The target was a desulfoferrodoxin ferrous iron-binding domain-containing protein from Candidatus Falkowbacteria. The site lay across strands and loops, combining a hydrophobic surface with a run of acidic residues.

Target sequence: MEPQKMKDIFNPNDLEKKHTPVIERLGGDKVLVRVGIIPHVMEEAHYIESIELYCNKALIEKKGLKSGMPAEAEFTVVELKEEDVLMARETCNLHGYWESI

The starting design was a helical minibinder of 94 residues: NEEEEEKEEKAFVIYLLQVLLQLVRRVFREGDNKEEIKRKARKIILNAFKEMGFSELAIKYARKILKALENEDLKEAIKAIKNIIKEVAEELKQ

Predicted starting complex, target first:
Amino acid sequence: MEPQKMKDIFNPNDLEKKHTPVIERLGGDKVLVRVGIIPHVMEEAHYIESIELYCNKALIEKKGLKSGMPAEAEFTVVELKEEDVLMARETCNLHGYWESI
Amino acid sequence: NEEEEEKEEKAFVIYLLQVLLQLVRRVFREGDNKEEIKRKARKIILNAFKEMGFSELAIKYARKILKALENEDLKEAIKAIKNIIKEVAEELKQ
């Protein structure tokens, strides 16, 4: 399935702001992925089901989430280098599959 | 409500700077066109700094980022972008 992407980085709509994953490098090998630019709700009827992290197009890990948890996940990327390109994807139970910039 | 709006504006500025950081990394890793990235960088910097009201902080880091990109020093550009992201994040605590 092809993930949805933000169409215009300068004018995202509300759906895009809440669903586009944001990647934060915490230092060393640690990476935090949050969904989204504005925190997504994590309610029983509406929540982020999973977050995936890719490094240089290779899947590192897919982590499942449950309602009530924060819409985020922490990953370890072995030997993460400054020039490595990270990409994240997330699945929302109502709004589908989304990819980071 | 105004406090939440200000947090959204700062989050959006951080987001734009993270997009810029991603673009610079792609040039380094994937060989994207450097002149196109410089043009996009200027647009991103302008938009982000409009949100910051062209503060002395914004102007200081705009100069550093643009100089690094002009010199094609991509590692220095990454460092400068990371530094302003850190500073903007610290302002959210105030």
């Amino acid at each position: 399935m092809e993930p949805q992407k933000m169409k215009d980085i300068f004018n995202p709509n509300d759906l895009e702001k809440k669903h586009t994953p944001v990647i934060e490098r915490l230092g060393g090998d640690k990476v935090l992925v949050r969904v989204g630019i504005i925190p997504h709700v994590m309610e029983e009827a509406h929540y982020i089901e999973s977050i995936e992290l890719y490094c240089n197009k290779a899947l590192i890990e897919k982590k499942g989430l449950k309602s009530g948890m924060p819409a985020e996940a922490e990953f370890t990327v072995v030997e993460l280098k400054e020039e490595d390109v990270l990409m994240a994807r997330e699945t929302c139970n109502l709004h589908g599959y989304w990819e980071s910039i | 409500n105004e406090e939440e709006e200000e947090k959204e504006e700062k989050a959006f500025v951080i987001y734009l700077l993270q997009v810029l950081l991603q673009l610079v990394r792609r040039v380094f890793r994937e060989g994207d066109n450097k002149e196109e990235i410089k043009r996009k960088a200027r647009k991103i910097i302008l938009n982000a700094f409009k949100e910051m009201g062209f503060s002395e902080l914004a102007i200081k880091y705009a100069r550093k980022i643009l100089k690094a990109l002009e010199n094609e020093d991509l590692k220095e550009a990454i460092k400068a972008i990371k530094n302003i992201i850190k500073e903007v994040a610290e302002e959210l605590k105030q």

Its first helix supplied most of the contacts, while the second met the target's Ile9 and Phe10 and the fourth reached the acidic loop at target Glu82. All structures were predicted, and every change in binding was judged by a computational model rather than measured. Each round altered the working design, the best binder so far, and only improvements were carried forward.

## Round 1: E30V

E30V lowered predicted affinity. Binder Glu30 had only grazed the target's Lys57 and Val85, and valine made no lasting contact. The neighbouring binder Arg29 also lost its salt bridge to target Asp84, suggesting that even a peripheral residue could influence the pairings beside it.

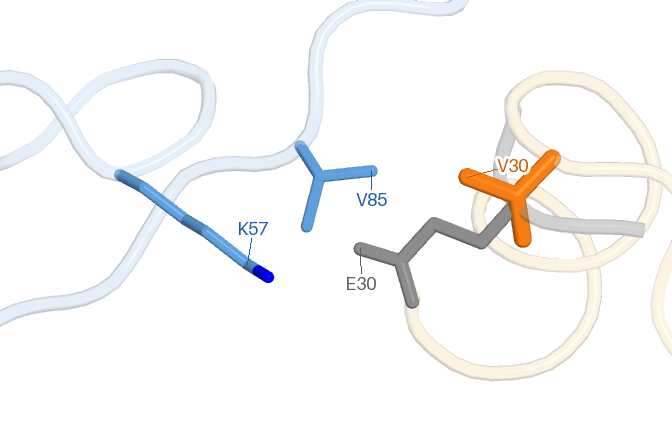
E30V near target Lys57 and Val85, with the old side chain gray, the new one orange and target residues blue. Throughout, dashed lines are the polar contacts of just the one model drawn; a bond that most other predictions lack is treated as absent in the text.

## Round 2: R25M

With R25M, predicted affinity was far lower, and the binder could not be placed reliably. Binder Arg25 had held target Glu82 through a salt bridge and a backbone hydrogen bond, despite lying against the target's own, like-charged Arg25. Methionine is long but has neither a charge nor a side-chain hydrogen-bond donor, which probably explained the loss.

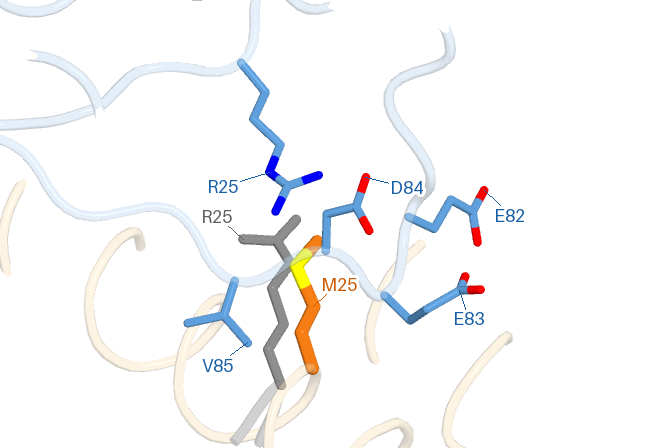
R25M with target Arg25 and Glu82 to Val85.

## Round 3: R26F

Predicted affinity decreased with R26F. Phenylalanine rested against target Val85, as arginine had, but could not donate its hydrogen bond to the backbone of target Ile101. Binder Gln22 lost its bond to that backbone too, and binder Arg29 its salt bridge. Hydrophobic contact apparently did not make up for these polar links.

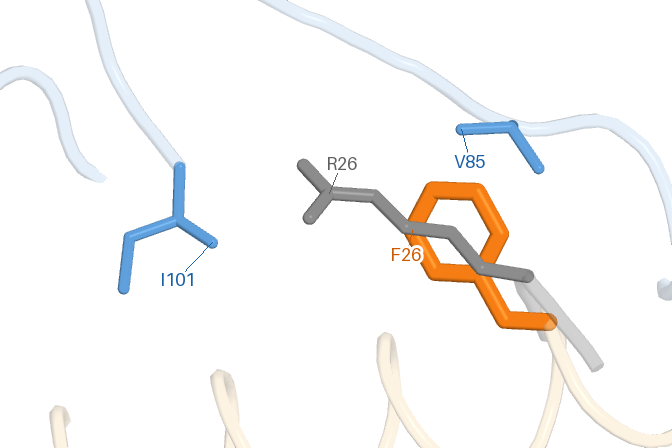
R26F with target Val85 and Ile101.

## Round 4: Q22L/E30Q

The pair Q22L/E30Q gave lower predicted affinity. Binder Gln22 had hydrogen-bonded to the target backbone at Leu86 and Ile101, whereas leucine simply leaned on Ile101. Binder Gln30 still brushed target Val85 but no longer Lys57. Either the missing hydrogen bonds or the missing negative charge could have been responsible.

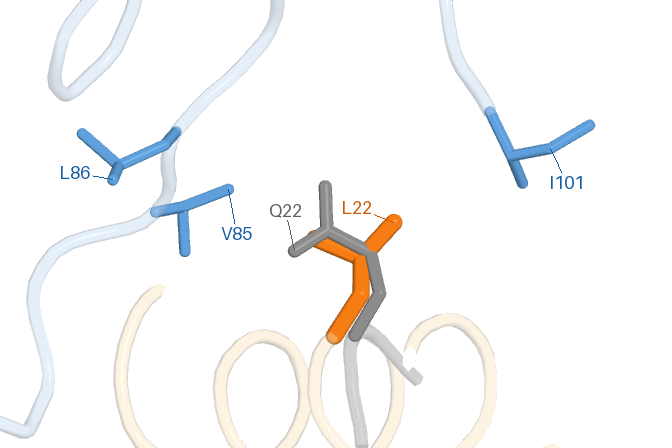
Q22L with target Val85, Leu86 and Ile101.

## Round 5: L16F

L16F decreased predicted affinity. Both side chains lay against target Phe10, but contacts shifted elsewhere. Binder Phe12 reached target Lys17 and binder Tyr15 bonded to the backbone of target Ile9, while the binder's Arg26 lost its hydrogen bond and its Arg29 a salt bridge. The bulkier ring may have reseated the helix unfavorably.

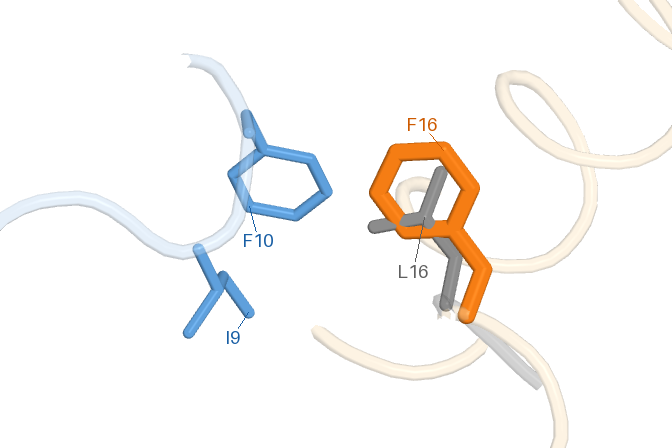
L16F with target Ile9 and Phe10.

## Round 6: L16I

Predicted affinity was also lower with L16I. Isoleucine met target Ile9 instead of Phe10, binder Arg26 again lost its hydrogen bond, and binder Phe28 left target Glu83. Since both a larger residue and an isomer fared worse, leucine's particular shape seemed to matter.

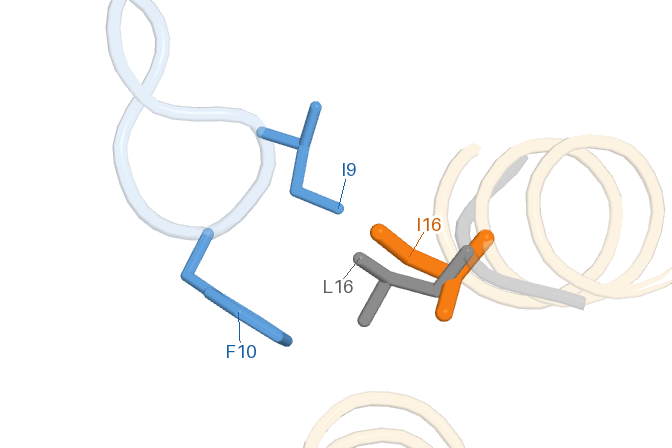
L16I with target Ile9 and Phe10.

## Round 7: R25N/K43R

R25N/K43R brought a large decrease in predicted affinity, leaving no dependable model of the complex. Asparagine is short and neutral, so it could not reproduce arginine's salt bridge to target Glu82. That was the likelier cause given round 2, although replacing binder Lys43, which had lain against target Phe10, may have contributed.

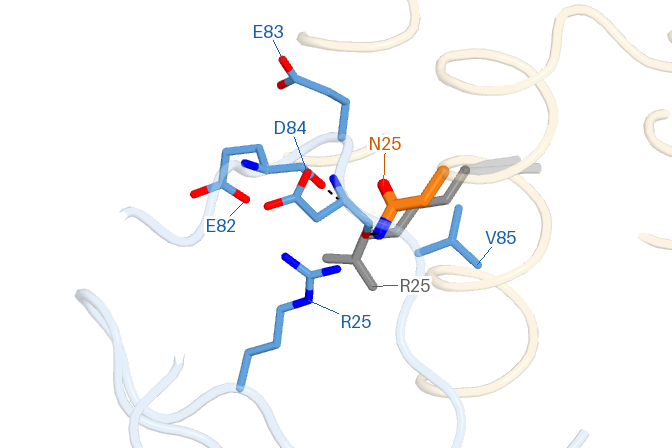
R25N with target Arg25 and Glu82 to Val85.

## Round 8: E8Y/R25W

With E8Y/R25W, predicted affinity was again far lower and the binding arrangement uncertain. Binder Glu8 had contacted target Ile38 at one end of the site. At the other, tryptophan offered the acidic loop bulk without arginine's charge, a plausible mismatch, though the two effects could not be separated.

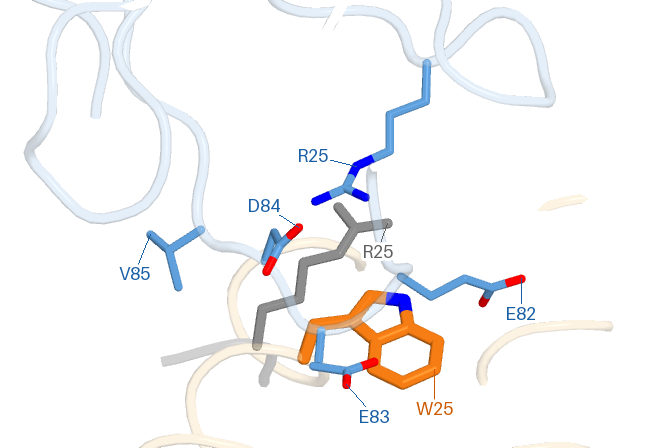
R25W with target Arg25 and Glu82 to Val85.

## Round 9: Y15K

Y15K sharply decreased predicted affinity, and no convincing complex emerged. The ring of binder Tyr15 had nestled among the target's Met6, Ile37 and Ile101. Lysine probably suited this hydrophobic cluster poorly because it replaced a broad aromatic face with a flexible chain whose charged tip prefers water.

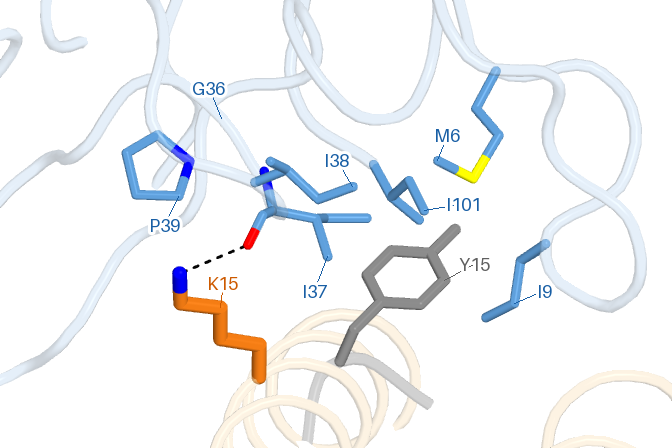
Y15K with target residues including Met6, Ile9, Ile37 and Ile101.

## Round 10: F28M

F28M increased predicted affinity and entered the working design. Methionine lay against target Glu83 just as phenylalanine had, and binder Lys82 lost its close packing with target Glu82. A flexible side chain may have fitted the loop more comfortably, but the contacts did not explain the gain.

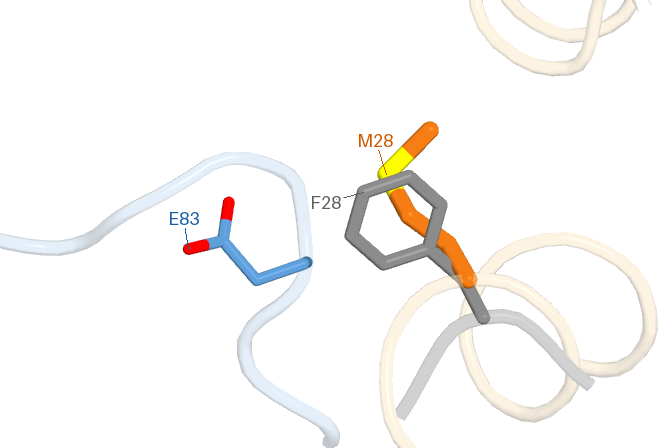
F28M with target Glu83.

## Round 11: E8D

E8D left predicted affinity about the same and was not kept. In the working design, binder Glu8 now only skimmed target Ile38, and aspartate made firmer contact. An acidic group has little to offer an aliphatic side chain, which may be why this brought no benefit.

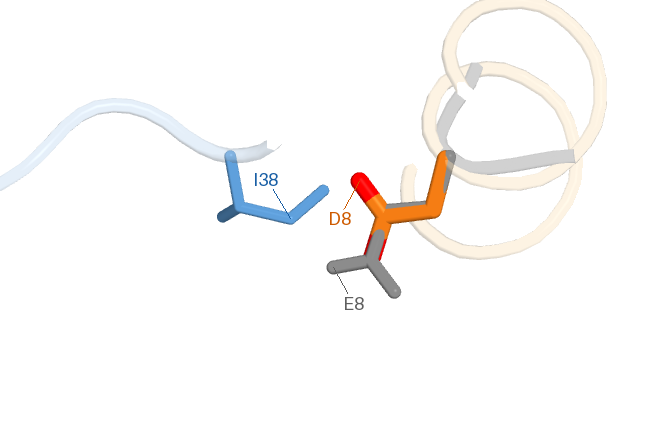
E8D with target Ile38.

## Round 12: F12I

Predicted affinity was essentially unchanged by F12I. Binder Phe12 had rested on the target's Phe10 and Pro12, while isoleucine made only glancing contact with target Ile37. The ring's contacts thus seemed dispensable, but with nothing gained, phenylalanine stayed.

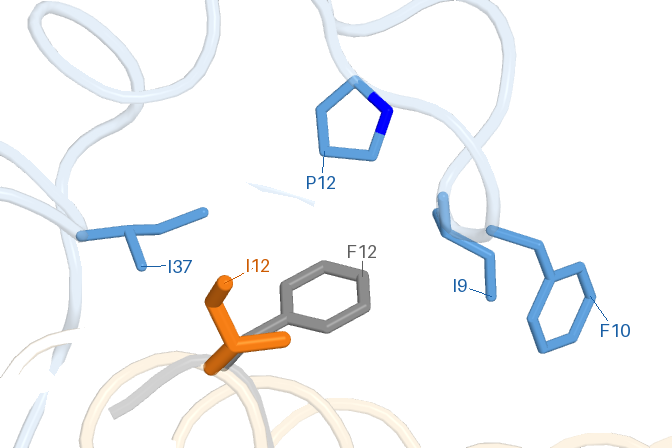
F12I with target Ile9, Phe10, Pro12 and Ile37.

## Round 13: Q22H

Q22H gave higher predicted affinity and joined F28M in the working design. Glutamine's hydrogen bonds to the backbone of target Leu86 and Ile101 gave way to histidine packing against Ile101. Binder Tyr15 also gained contact with target Thr20, and binder Leu16 with target Ile9. The compact, polar ring may have seated the helix better. Leucine had also met target Ile101 in round 4, but the accompanying substitution prevented a clean comparison.

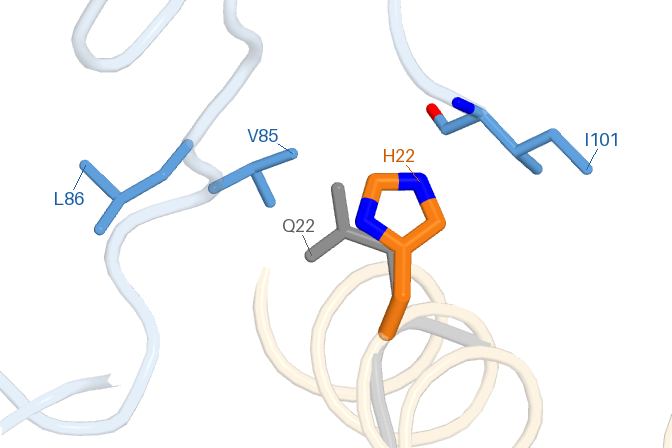
Q22H with target Val85, Leu86 and Ile101.

## Round 14: Q18E/R25E

After Q18E/R25E, predicted affinity was far lower and the binder had no well-defined placement. Binder Gln18 had scarcely reached target Ile23, whereas binder Arg25 had been paired with target Glu82. Reversing that charge probably turned attraction into repulsion, though the second new carboxylate could have added to the penalty.

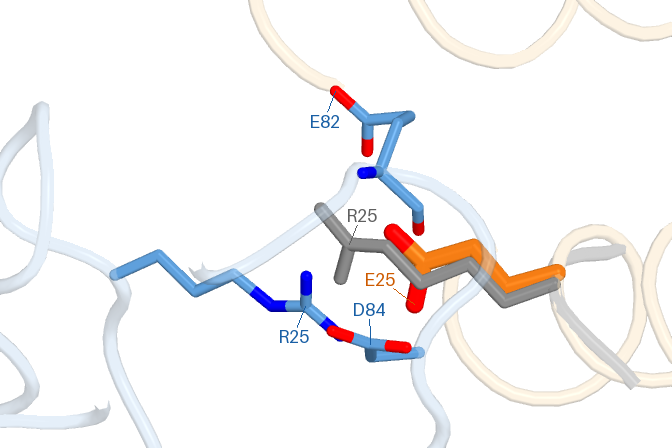
R25E, laid onto the earlier design's pose, with target Arg25, Glu82 and Asp84.

## Round 15: N47Q/I78F

N47Q/I78F greatly decreased predicted affinity. Both positions kept their partners, with binder Gln47 against target Phe10 and binder Phe78 against target Glu82. However, the binder's Phe12 and Leu16 lost their packing with target Phe10, and Leu16 also left target Ile9. One or both larger side chains may have propped the first helix away from this hydrophobic loop.

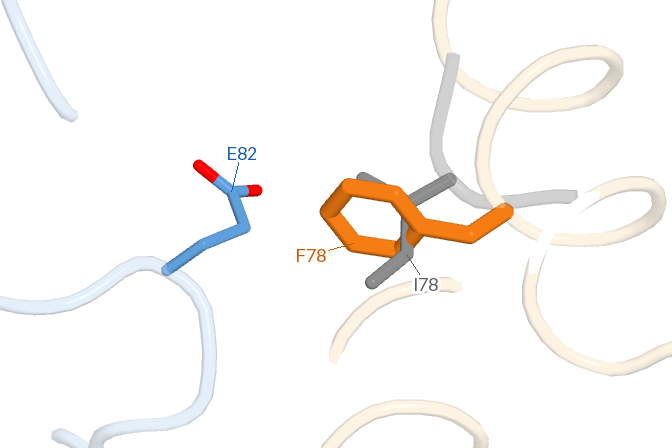
I78F with target Glu82.

## Round 16: R25S

Predicted affinity decreased steeply with R25S. Serine preserved the hydrogen bond to the backbone of target Glu82 but lost the salt bridge and the contact with target Arg25. The contacts with target Thr20 and Ile9 gained in round 13 disappeared as well. The backbone bond alone was evidently insufficient, pointing to a need for arginine's charge and reach.

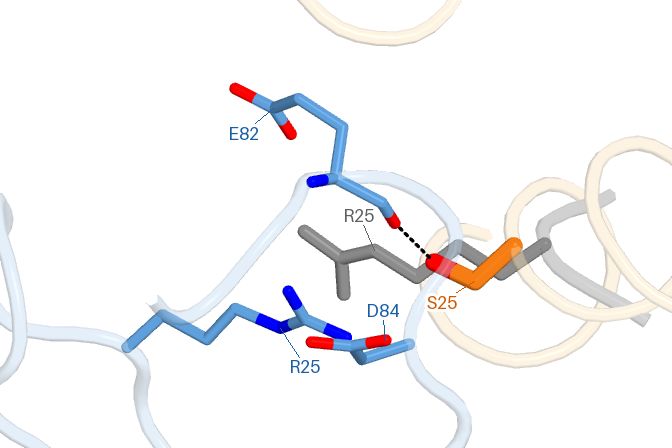
R25S with target Arg25, Glu82 and Asp84.

## Round 17: Y15F/K75R

With Y15F/K75R, predicted affinity increased, and both substitutions were carried forward. Binder Phe15 kept tyrosine's contacts with the target's Met6 and Ile37 while exchanging Thr20 and Val22 for Ile9 and Ile101. Binder Arg75 formed a salt bridge to target Glu83, where lysine had found no stable partner, although binder Arg29 lost a hydrogen bond to target Asn56. The gain could have come from a less polar ring in the hydrophobic cluster, the added charge pair, or both.

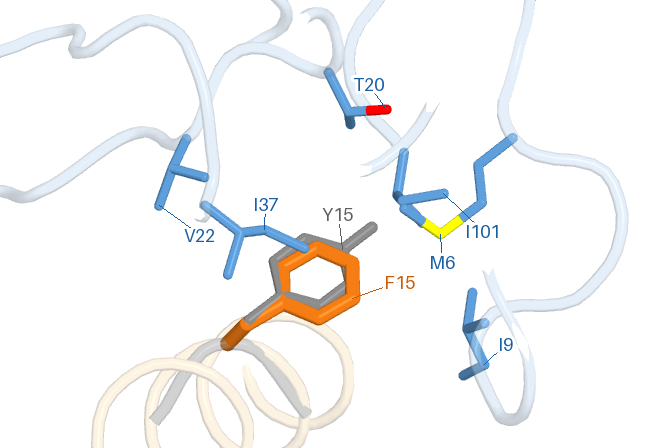
Y15F with target Met6, Ile9, Thr20, Val22, Ile37 and Ile101.

## Round 18: E6R/I84A

E6R/I84A made no appreciable difference to predicted affinity, and neither substitution was retained. Neither position engaged the target consistently, before or after. Binder Arg29 recovered its hydrogen bond to target Asn56, without evident benefit.

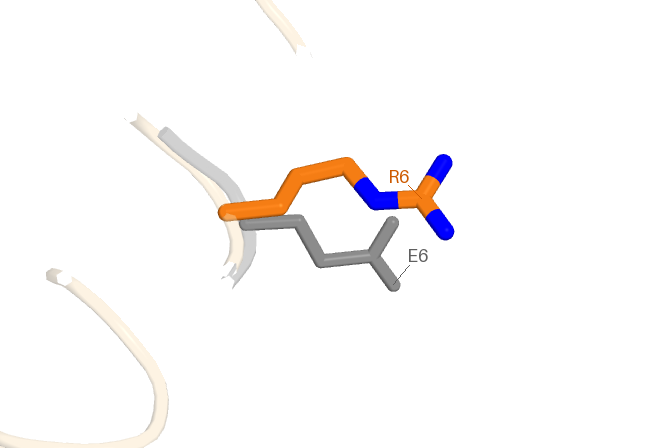
E6R, with no target residue close enough to be drawn.

## Round 19: M28R

M28R lowered predicted affinity. Methionine had sat against target Glu83, whereas arginine only brushed Glu82 and Glu83. Binder Arg29 regained its bond to target Asn56, but binder Arg75 lost its salt bridge. Although a positive charge might seem suited to an acidic loop, this one apparently disturbed an existing pair without forming its own.

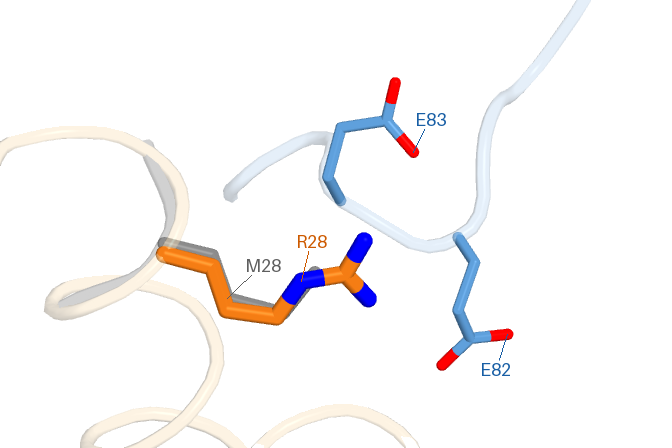
M28R with target Glu82 and Glu83.

## What the target wanted from a binder

The best design was that of round 17, carrying Y15F/Q22H/F28M/K75R. Its interface was modelled with confidence, and its predicted affinity was far higher than that of the starting design.

Final sequence: NEEEEEKEEKAFVIFLLQVLLHLVRRVMREGDNKEEIKRKARKIILNAFKEMGFSELAIKYARKILKALENEDLREAIKAIKNIIKEVAEELKQ

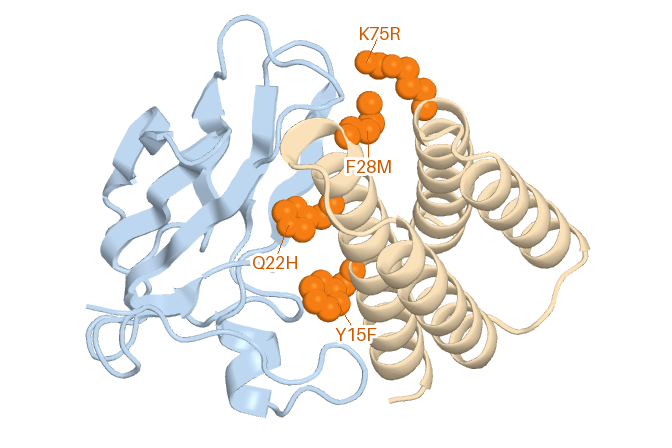
The final complex, with the target pale blue, the binder pale orange and side chains that differ from the start as orange spheres.

At the target's acidic loop, the predictions favored precisely placed positive charges. Chief among them was binder Arg25, paired with target Glu82: every variant lacking it had far lower predicted affinity. The binder's Arg29, Arg75 and Lys82 added salt bridges to the target's Asp84, Glu83 and Glu82, respectively. At binder position 28, flexible, neutral methionine was preferred to phenylalanine or arginine.

On the hydrophobic surface, the predictions favored an aromatic ring at binder position 15 and leucine at 16, with the second helix helping to cover target Ile9 and Phe10. Between the two regions, they favored histidine at binder position 22 against target Ile101, and arginine at 26 beside target Val85.

Binder positions 6, 8, 12 and 84 tolerated the substitutions of rounds 11, 12 and 18. The changes to avoid, on these predictions, were removing arginine from position 25, putting lysine at 15, reshaping Leu16, making 26 or 30 hydrophobic, and enlarging 47 and 78 together.